Interviewer: The target is a fungal CHY-type domain-containing protein: MASQSRSISSPPSPKAQTQSSDPQPTIHGISLTPLTQCAHWHSPLDIIAVKHACCRKFYACISCHNALETDHKPRVWEKKNWEEKAVFCGKCKRIWSVREYVNGENEEDGTPRCGDCGAGWNPGCKKHWGLYFDLEGGL

The starting antibody Fv, numbered sequentially along each chain, is: VH: EVQLVQSGAEVKKPGESLKISCKGSGYTFRFSETGWVRQMPGKGLEWMGIIDPLDSETRYSPSFQGQVTISADKSISTAYLQWSSLKASDTAMYYCARLKVIGGQYWILIWGQGTMVTVSS VL: DIQMTQSPSTLSASVGDRVTITCRASQSISDAVAWYQQRPGKAPKLLIYKASTLKSGVPSRFSGSGSGTEFTLTISSLQPDDFATYYCQHFDSSTKQATFGQGTKVEIK

Backbone model:
Amino acid sequence: MASQSRSISSPPSPKAQTQSSDPQPTIHGISLTPLTQCAHWHSPLDIIAVKHACCRKFYACISCHNALETDHKPRVWEKKNWEEKAVFCGKCKRIWSVREYVNGENEEDGTPRCGDCGAGWNPGCKKHWGLYFDLEGGL
Amino acid sequence: EVQLVQSGAEVKKPGESLKISCKGSGYTFRFSETGWVRQMPGKGLEWMGIIDPLDSETRYSPSFQGQVTISADKSISTAYLQWSSLKASDTAMYYCARLKVIGGQYWILIWGQGTMVTVSS
Amino acid sequence: DIQMTQSPSTLSASVGDRVTITCRASQSISDAVAWYQQRPGKAPKLLIYKASTLKSGVPSRFSGSGSGTEFTLTISSLQPDDFATYYCQHFDSSTKQATFGQGTKVEIK
């Protein structure tokens, strides 16, 4: 049995008419919608998935990752790796670097938005960034 | 509203030290790099260098390496530019600026209002 | 290092005129050009980034074009507030160095 047998992600919505040039990753999670909202979602704006530094797989949320990955310790993206394409917009399917995401407060209203399609992302996710990204600069 | 607010104008004598400040608000300061730009009277814009406030990593323009110190205190959302010994040729307007990555490329988005530094006997 | 050369250095114009400012990079930089306006006594203000993308809140009379080594800022109908100095700029993300053009001063005729 291949080591990937415990993946339970939903397939993404069928692609029709997309303009994204990014390779489409497999998005893992429990009970995923086409916008990558999982069973644990708290807002209609929970439409991003994050590639995890520890396993390099995209999950809809940290709770999905922790439920589905039981054989490694979680790791965060160190600043030297923030150019990694690791943040997936569930609406337009574009993938953003960690740096682009953490820079990403909109100049007009201060809210996080996809830089391509303009879709709003849940601003409350910032409270959990420390589970994904090294926010202290390695000091 | 995204803003960079700089410290007030300075009049100094040659040989004196100086530290000027740039406070960012309306965004998460430690997650965006801050640049410094000099404009000598009647002249164009000159890049001085950049700091990442998250870990204090700095990159200087070759023309300014060893001439100034760029620093930041992320706990108070403030970047600094300082001289240990000012020269008359340091008389200029100094701007700080917020950089942002869009499409894999750095852009200078927002500028501070500037700090005029005058160095004369 | 990449050099940015603007022309003209000074331009005299009247309200209502179409103004064109050019910027040349010493090597191809794709569309990695920004344009700034600096009014007398004021900080620079971003007008255009990525060669042709208008910054939010900038009037539509401003436009940018070009790719590779040659870039143009156009003001379609000059207004009184547009008498200013304009700078093109490139940021080299690998070295984290900005290079500005020398500026184009747009003066009242």

Designer: All structures and binding effects here come from computation, not measurement.

Interviewer: What happens with heavy-chain Arg30→Ser and Ile102→Leu?

Designer: Arg30 in CDR-H1 grazes the target's Leu135, and Ile102 in CDR-H3 grazes its Glu100. The mutant is predicted to bind worse. It cannot be placed reliably, and such faint contacts don't explain the loss.

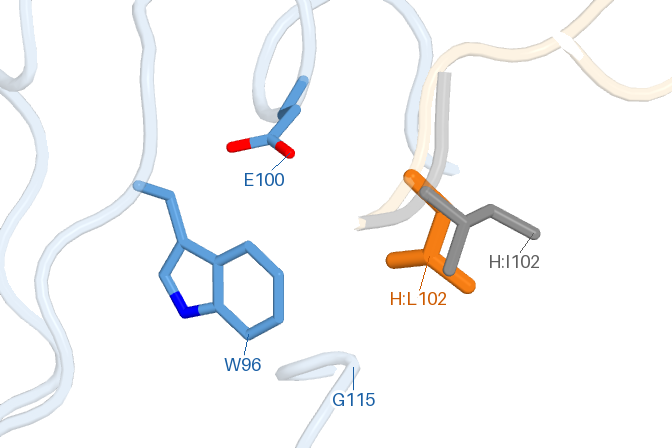
Heavy-chain Ile102→Leu near target Trp96 and Glu100, with the old side chain gray, the new one orange and target residues blue. In every panel, a dashed line is a polar contact in that particular model; a bond that most other predictions lack is treated as absent in the text.

Interviewer: And heavy-chain Arg98→Gln with Gly104→Ala, both in CDR-H3?

Designer: Arg98 hydrogen-bonds to the backbone of target Asn103, and Gly104's backbone to target Glu100. The pair is predicted to be harmful. Its pose is uncertain, but lost charge or a crowded loop could be responsible.

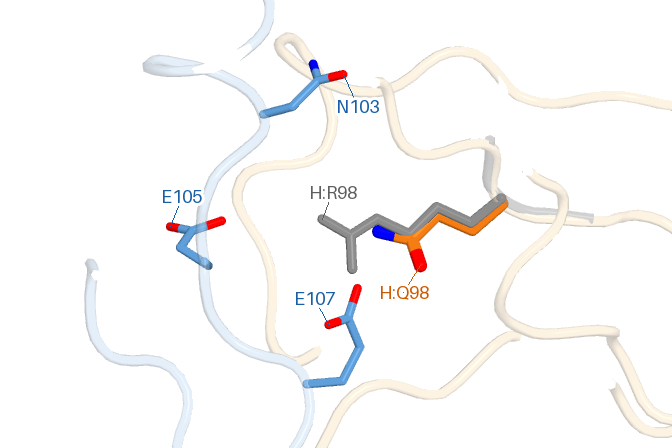
Heavy-chain Arg98→Gln, overlaid on the earlier pose, near target Asn103, Glu105 and Glu107.

Interviewer: How about heavy-chain Thr28→Val and Val101→Ile?

Designer: Thr28 in CDR-H1 hydrogen-bonds to target Glu105 and Lys126. Val101 in CDR-H3 rests against target Arg99 and Glu100, its backbone bonding to Asn103. Predicted binding worsens, with no dependable pose. Valine lacks threonine's hydroxyl, though isoleucine's extra bulk may also matter.

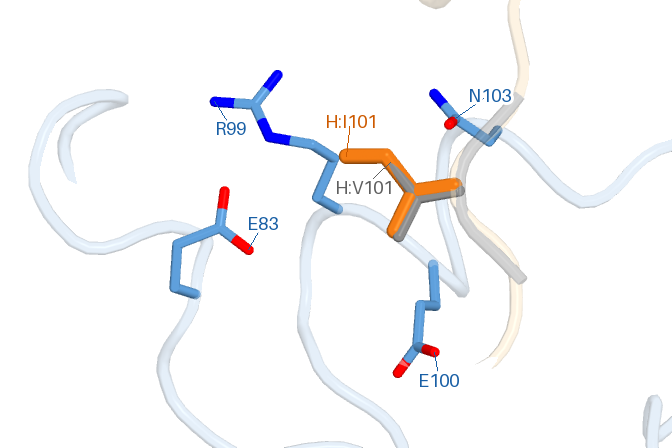
Heavy-chain Val101→Ile, overlaid on the earlier pose, near target Arg99, Glu100 and Asn103.

Interviewer: What does heavy-chain Lys100→Tyr do?

Designer: This CDR-H3 lysine lies along target Asn103 and Gly104, bonds to the Glu105 backbone and forms a salt bridge with Glu107. Replacing it is predicted to be deleterious. The new contacts are unclear, but this acidic loop probably prefers a positive charge.

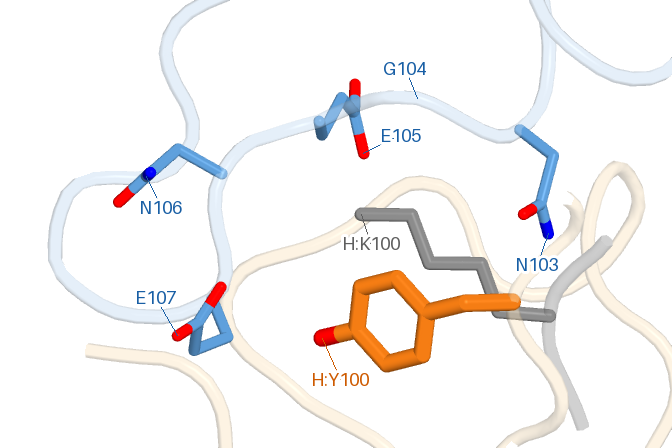
Heavy-chain Lys100→Tyr beside the target loop from Asn103 to Glu107.

Interviewer: And heavy-chain Leu54→Asn, in CDR-H2?

Designer: Leu54 nestles against target Trp82, Leu135 and Gly137. The mutation is predicted to be damaging. No clear pose emerges, but a small polar amide likely covers that hydrophobic patch poorly.

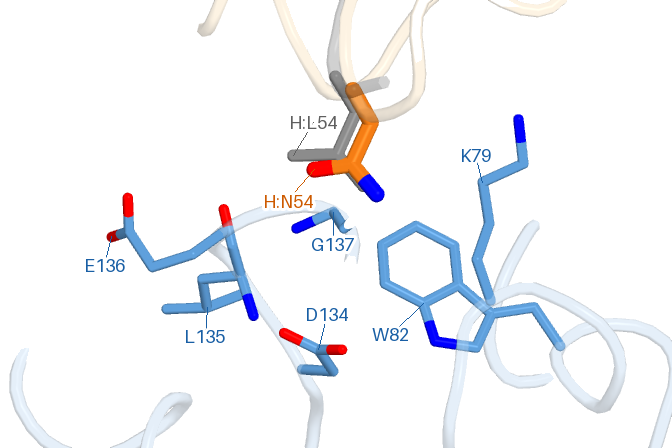
Heavy-chain Leu54→Asn, overlaid on the earlier pose, near target Trp82, Leu135 and Gly137.

Interviewer: What about heavy-chain Phe31→Met?

Designer: Phe31 in CDR-H1 meets target Val102, Trp129 and Leu135, and its backbone bonds to Asn103. The mutant is predicted to bind far better and becomes the current lead. Methionine keeps those contacts and adds target Trp82, perhaps because a flexible chain fits the hollow better than a rigid ring. Heavy-chain Thr28 now reaches Trp129 and Arg30 bonds to the Leu135 backbone. Light-chain Lys55 settles against Glu107, while heavy-chain Lys100 loses its packing there.

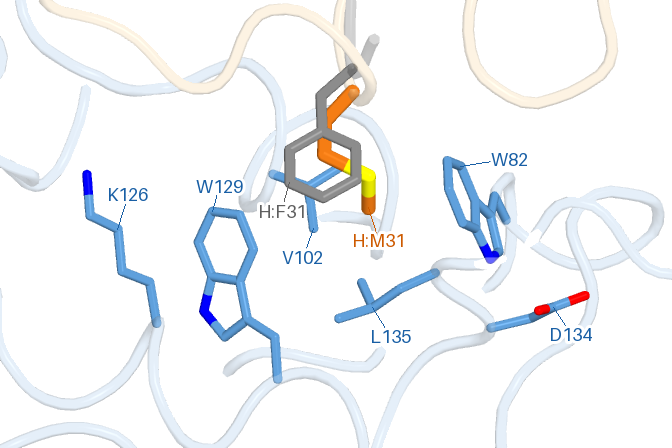
Heavy-chain Phe31→Met among target Trp82, Val102, Trp129 and Leu135.

Interviewer: On that lead, how do heavy-chain Leu54→Phe and Ile102→Val fare?

Designer: Leu54 touches target Trp82 and the stretch from Leu135 to Gly137, while Ile102 only brushes Glu100. Together they are predicted to be very harmful. The pose is unresolved; the ring may fit badly, but the valine cannot be excluded.

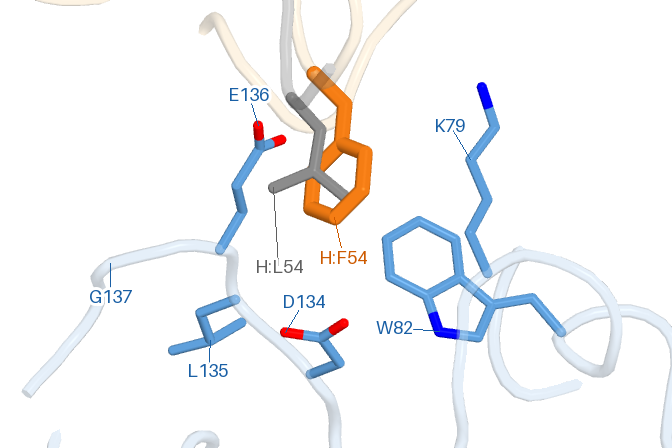
Heavy-chain Leu54→Phe near target Trp82 and Leu135 to Gly137.

Interviewer: And heavy-chain Leu54→Gln with Asp55→Trp?

Designer: Leu54 covers that same patch, and neighbouring Asp55 touches target Gly137 and forms a salt bridge with Lys79. This mutant is predicted to bind much worse. Its placement is uncertain, but it gives up both a hydrophobic side chain and a charge pair, and either could matter.

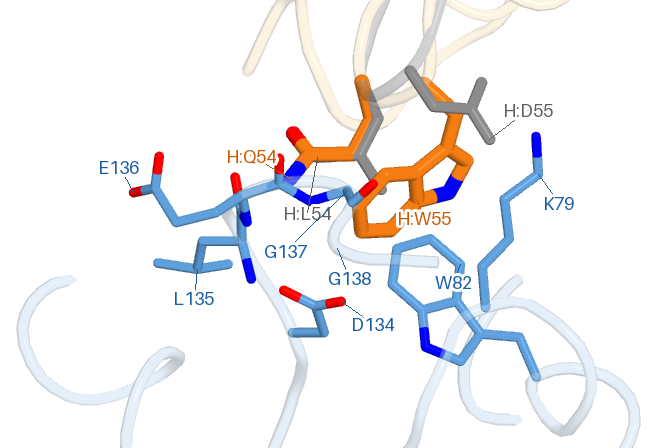
Heavy-chain Leu54→Gln and Asp55→Trp, overlaid on the earlier pose, near target Lys79, Trp82 and Leu135.

Interviewer: What about heavy-chain Gly104→Asn alone?

Designer: The glycine's backbone hydrogen-bonds to target Glu100. The change is predicted to be severely damaging. Without a trustworthy pose, I can only infer that the loop needs glycine's small size or backbone freedom, which also fits the alanine result.

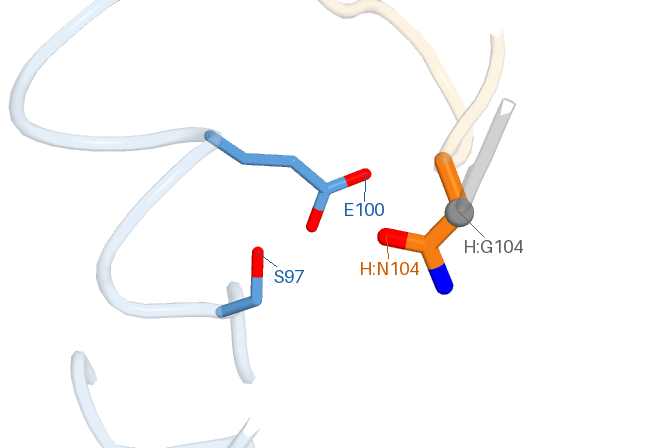
Heavy-chain Gly104→Asn near target Ser97 and Glu100.

Interviewer: How about heavy-chain Tyr27→Gly and Tyr106→Leu?

Designer: Tyr27 in CDR-H1 leans on target Glu105, and Tyr106 in CDR-H3 skims Arg99. The combination is predicted to be strongly deleterious. It has no reliable pose; the rings may support the antibody's loops as well as touching the target.

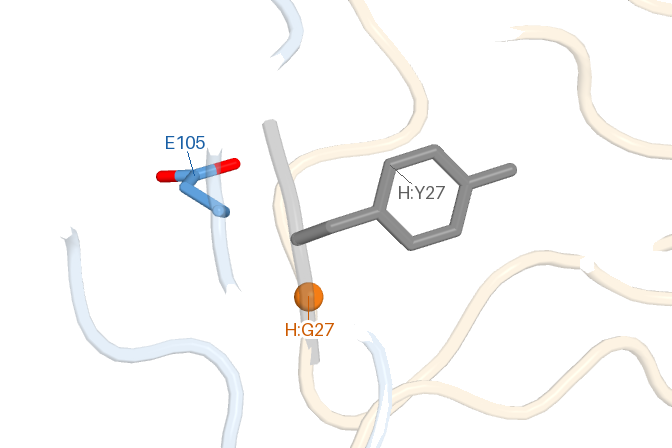
Heavy-chain Tyr27→Gly, overlaid on the earlier pose, near target Glu105.

Interviewer: And heavy-chain Ser32→Asp with Gly104→Asp?

Designer: Ser32 in CDR-H1 lightly touches target Asn103, and Gly104 has its backbone bond to Glu100. Predicted binding is far worse, and the pose is unsettled. Losing the glycine may suffice, and an acid beside target Glu100 could add repulsion.

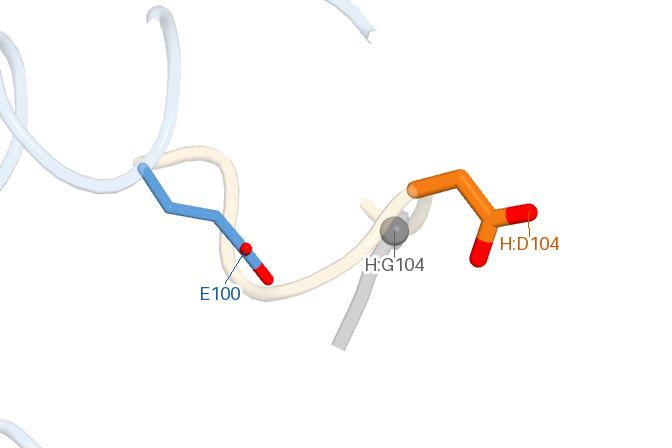
Heavy-chain Gly104→Asp, overlaid on the earlier pose, near target Glu100.

Interviewer: What do heavy-chain Ile108→Val and Leu109→Ile do?

Designer: Both sit in CDR-H3, where Ile108 has no consistent target contact and Leu109 rests on target Glu107. The pair is predicted to be beneficial and gives the current lead. Val108 still makes no lasting contact, Ile109 only grazes Glu107, and heavy-chain Leu54 gains target Lys79. That hardly explains the improvement; the loop may simply sit better.

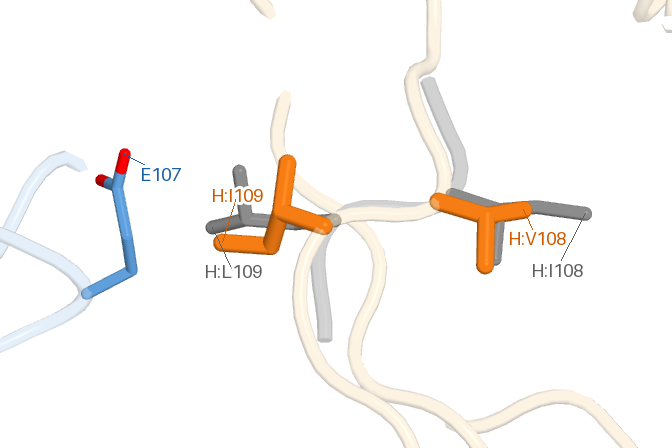
Heavy-chain Ile108→Val and Leu109→Ile near target Glu107.

Interviewer: What of heavy-chain Leu54→Phe and Ile102→Val in this background?

Designer: Leu54 now touches target Lys79, Trp82 and Leu135 to Gly137, and Ile102 still brushes Glu100. The pair is again predicted to be very harmful. Phe54 adds target Asp134, Val102 stays marginal, and heavy-chain Lys74 bonds to the Glu136 backbone, but heavy-chain Met31 loses Trp129. The ring may shift the fit, though these contacts don't account for so large a drop.

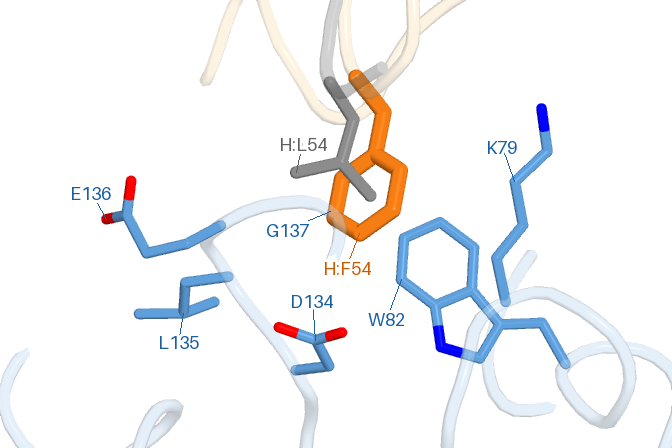
Heavy-chain Leu54→Phe near target Lys79, Trp82 and Asp134 to Gly137.

Interviewer: And heavy-chain Glu33→Trp with Leu54→Ile?

Designer: Glu33 in CDR-H1 forms a salt bridge with target Arg99, and Leu54 has the contacts just described. The mutant is predicted to bind better, so it becomes the current lead. Trp33 only skims target Lys79 and Arg99, while Ile54 keeps the patch except Lys79. New hydrogen bonds join heavy-chain Val2, Met31 and Ser32 to target Glu107, Arg99 and Asn103, respectively. Heavy-chain Met31 loses Trp129, and Arg98 loses a bond to the Glu105 backbone. The new bonds may outweigh the lost salt bridge, but neither mutation can take the credit alone.

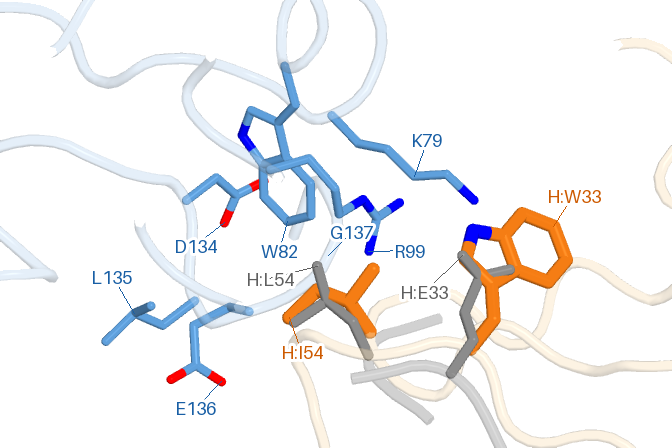
Heavy-chain Glu33→Trp and Leu54→Ile near target Lys79, Trp82, Arg99 and Leu135.

Interviewer: How about heavy-chain Lys100→Tyr with Gly103→Leu?

Designer: Lys100 still bonds to the backbone of target Glu105 and pairs with Glu107, while Gly103's backbone bonds to Glu100. The combination is predicted to be damaging. Leu103 keeps its bond and reaches target Trp96, and heavy-chain Arg30 gains packing with Leu135, but Tyr100 merely brushes the acidic loop. Heavy-chain Thr28 and Arg98 lose their bonds to Glu105 and Asn103, respectively. Losing the lysine is the likely cause, since that mutation alone is also predicted to be harmful.

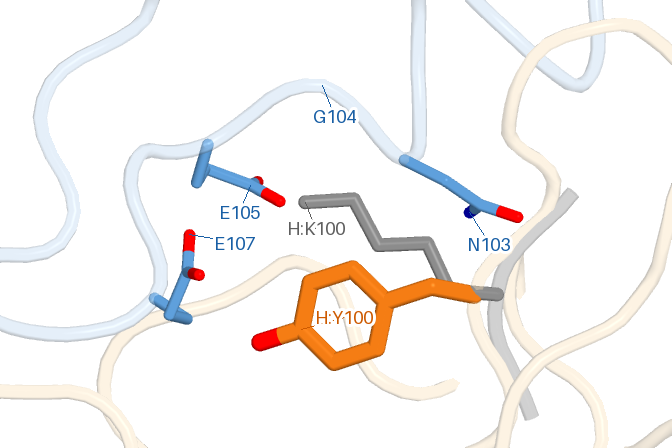
Heavy-chain Lys100→Tyr near target Asn103, Gly104, Glu105 and Glu107.

Interviewer: Which design comes out best overall?

Designer: The one carrying heavy-chain Phe31→Met, Glu33→Trp, Leu54→Ile, Ile108→Val and Leu109→Ile. It is predicted to bind far better than the start, with moderate confidence in the modelled interface: VH: EVQLVQSGAEVKKPGESLKISCKGSGYTFRMSWTGWVRQMPGKGLEWMGIIDPIDSETRYSPSFQGQVTISADKSISTAYLQWSSLKASDTAMYYCARLKVIGGQYWVIIWGQGTMVTVSS VL: DIQMTQSPSTLSASVGDRVTITCRASQSISDAVAWYQQRPGKAPKLLIYKASTLKSGVPSRFSGSGSGTEFTLTISSLQPDDFATYYCQHFDSSTKQATFGQGTKVEIK

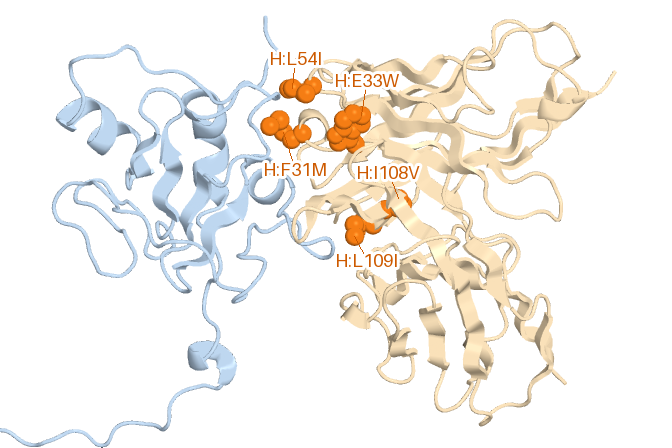
The final complex, with the target pale blue, the binder pale orange and side chains that differ from the start as orange spheres.

Interviewer: So what does this target want from a binder?

Designer: The predictions favor aliphatic side chains on its hydrophobic patch: methionine at heavy-chain 31 against target Trp82, Val102 and Leu135, and isoleucine or leucine at heavy-chain 54. Mutants with a polar or aromatic residue at 54 fare worse.

Around the patch, they favor matched charges. Heavy-chain Asp52, Asp55 and Glu57 face target Lys79, with Asp52 also meeting Arg99, while heavy-chain Arg98 and Lys100 face target Glu105 and Glu107. The salt bridge from heavy-chain Glu33 appears dispensable.

They also favor keeping heavy-chain Thr28's hydroxyl and the CDR-H3 backbone close against target Glu100 and Asn103. Avoid trading heavy-chain Lys100 for a ring or giving heavy-chain Gly104 a side chain.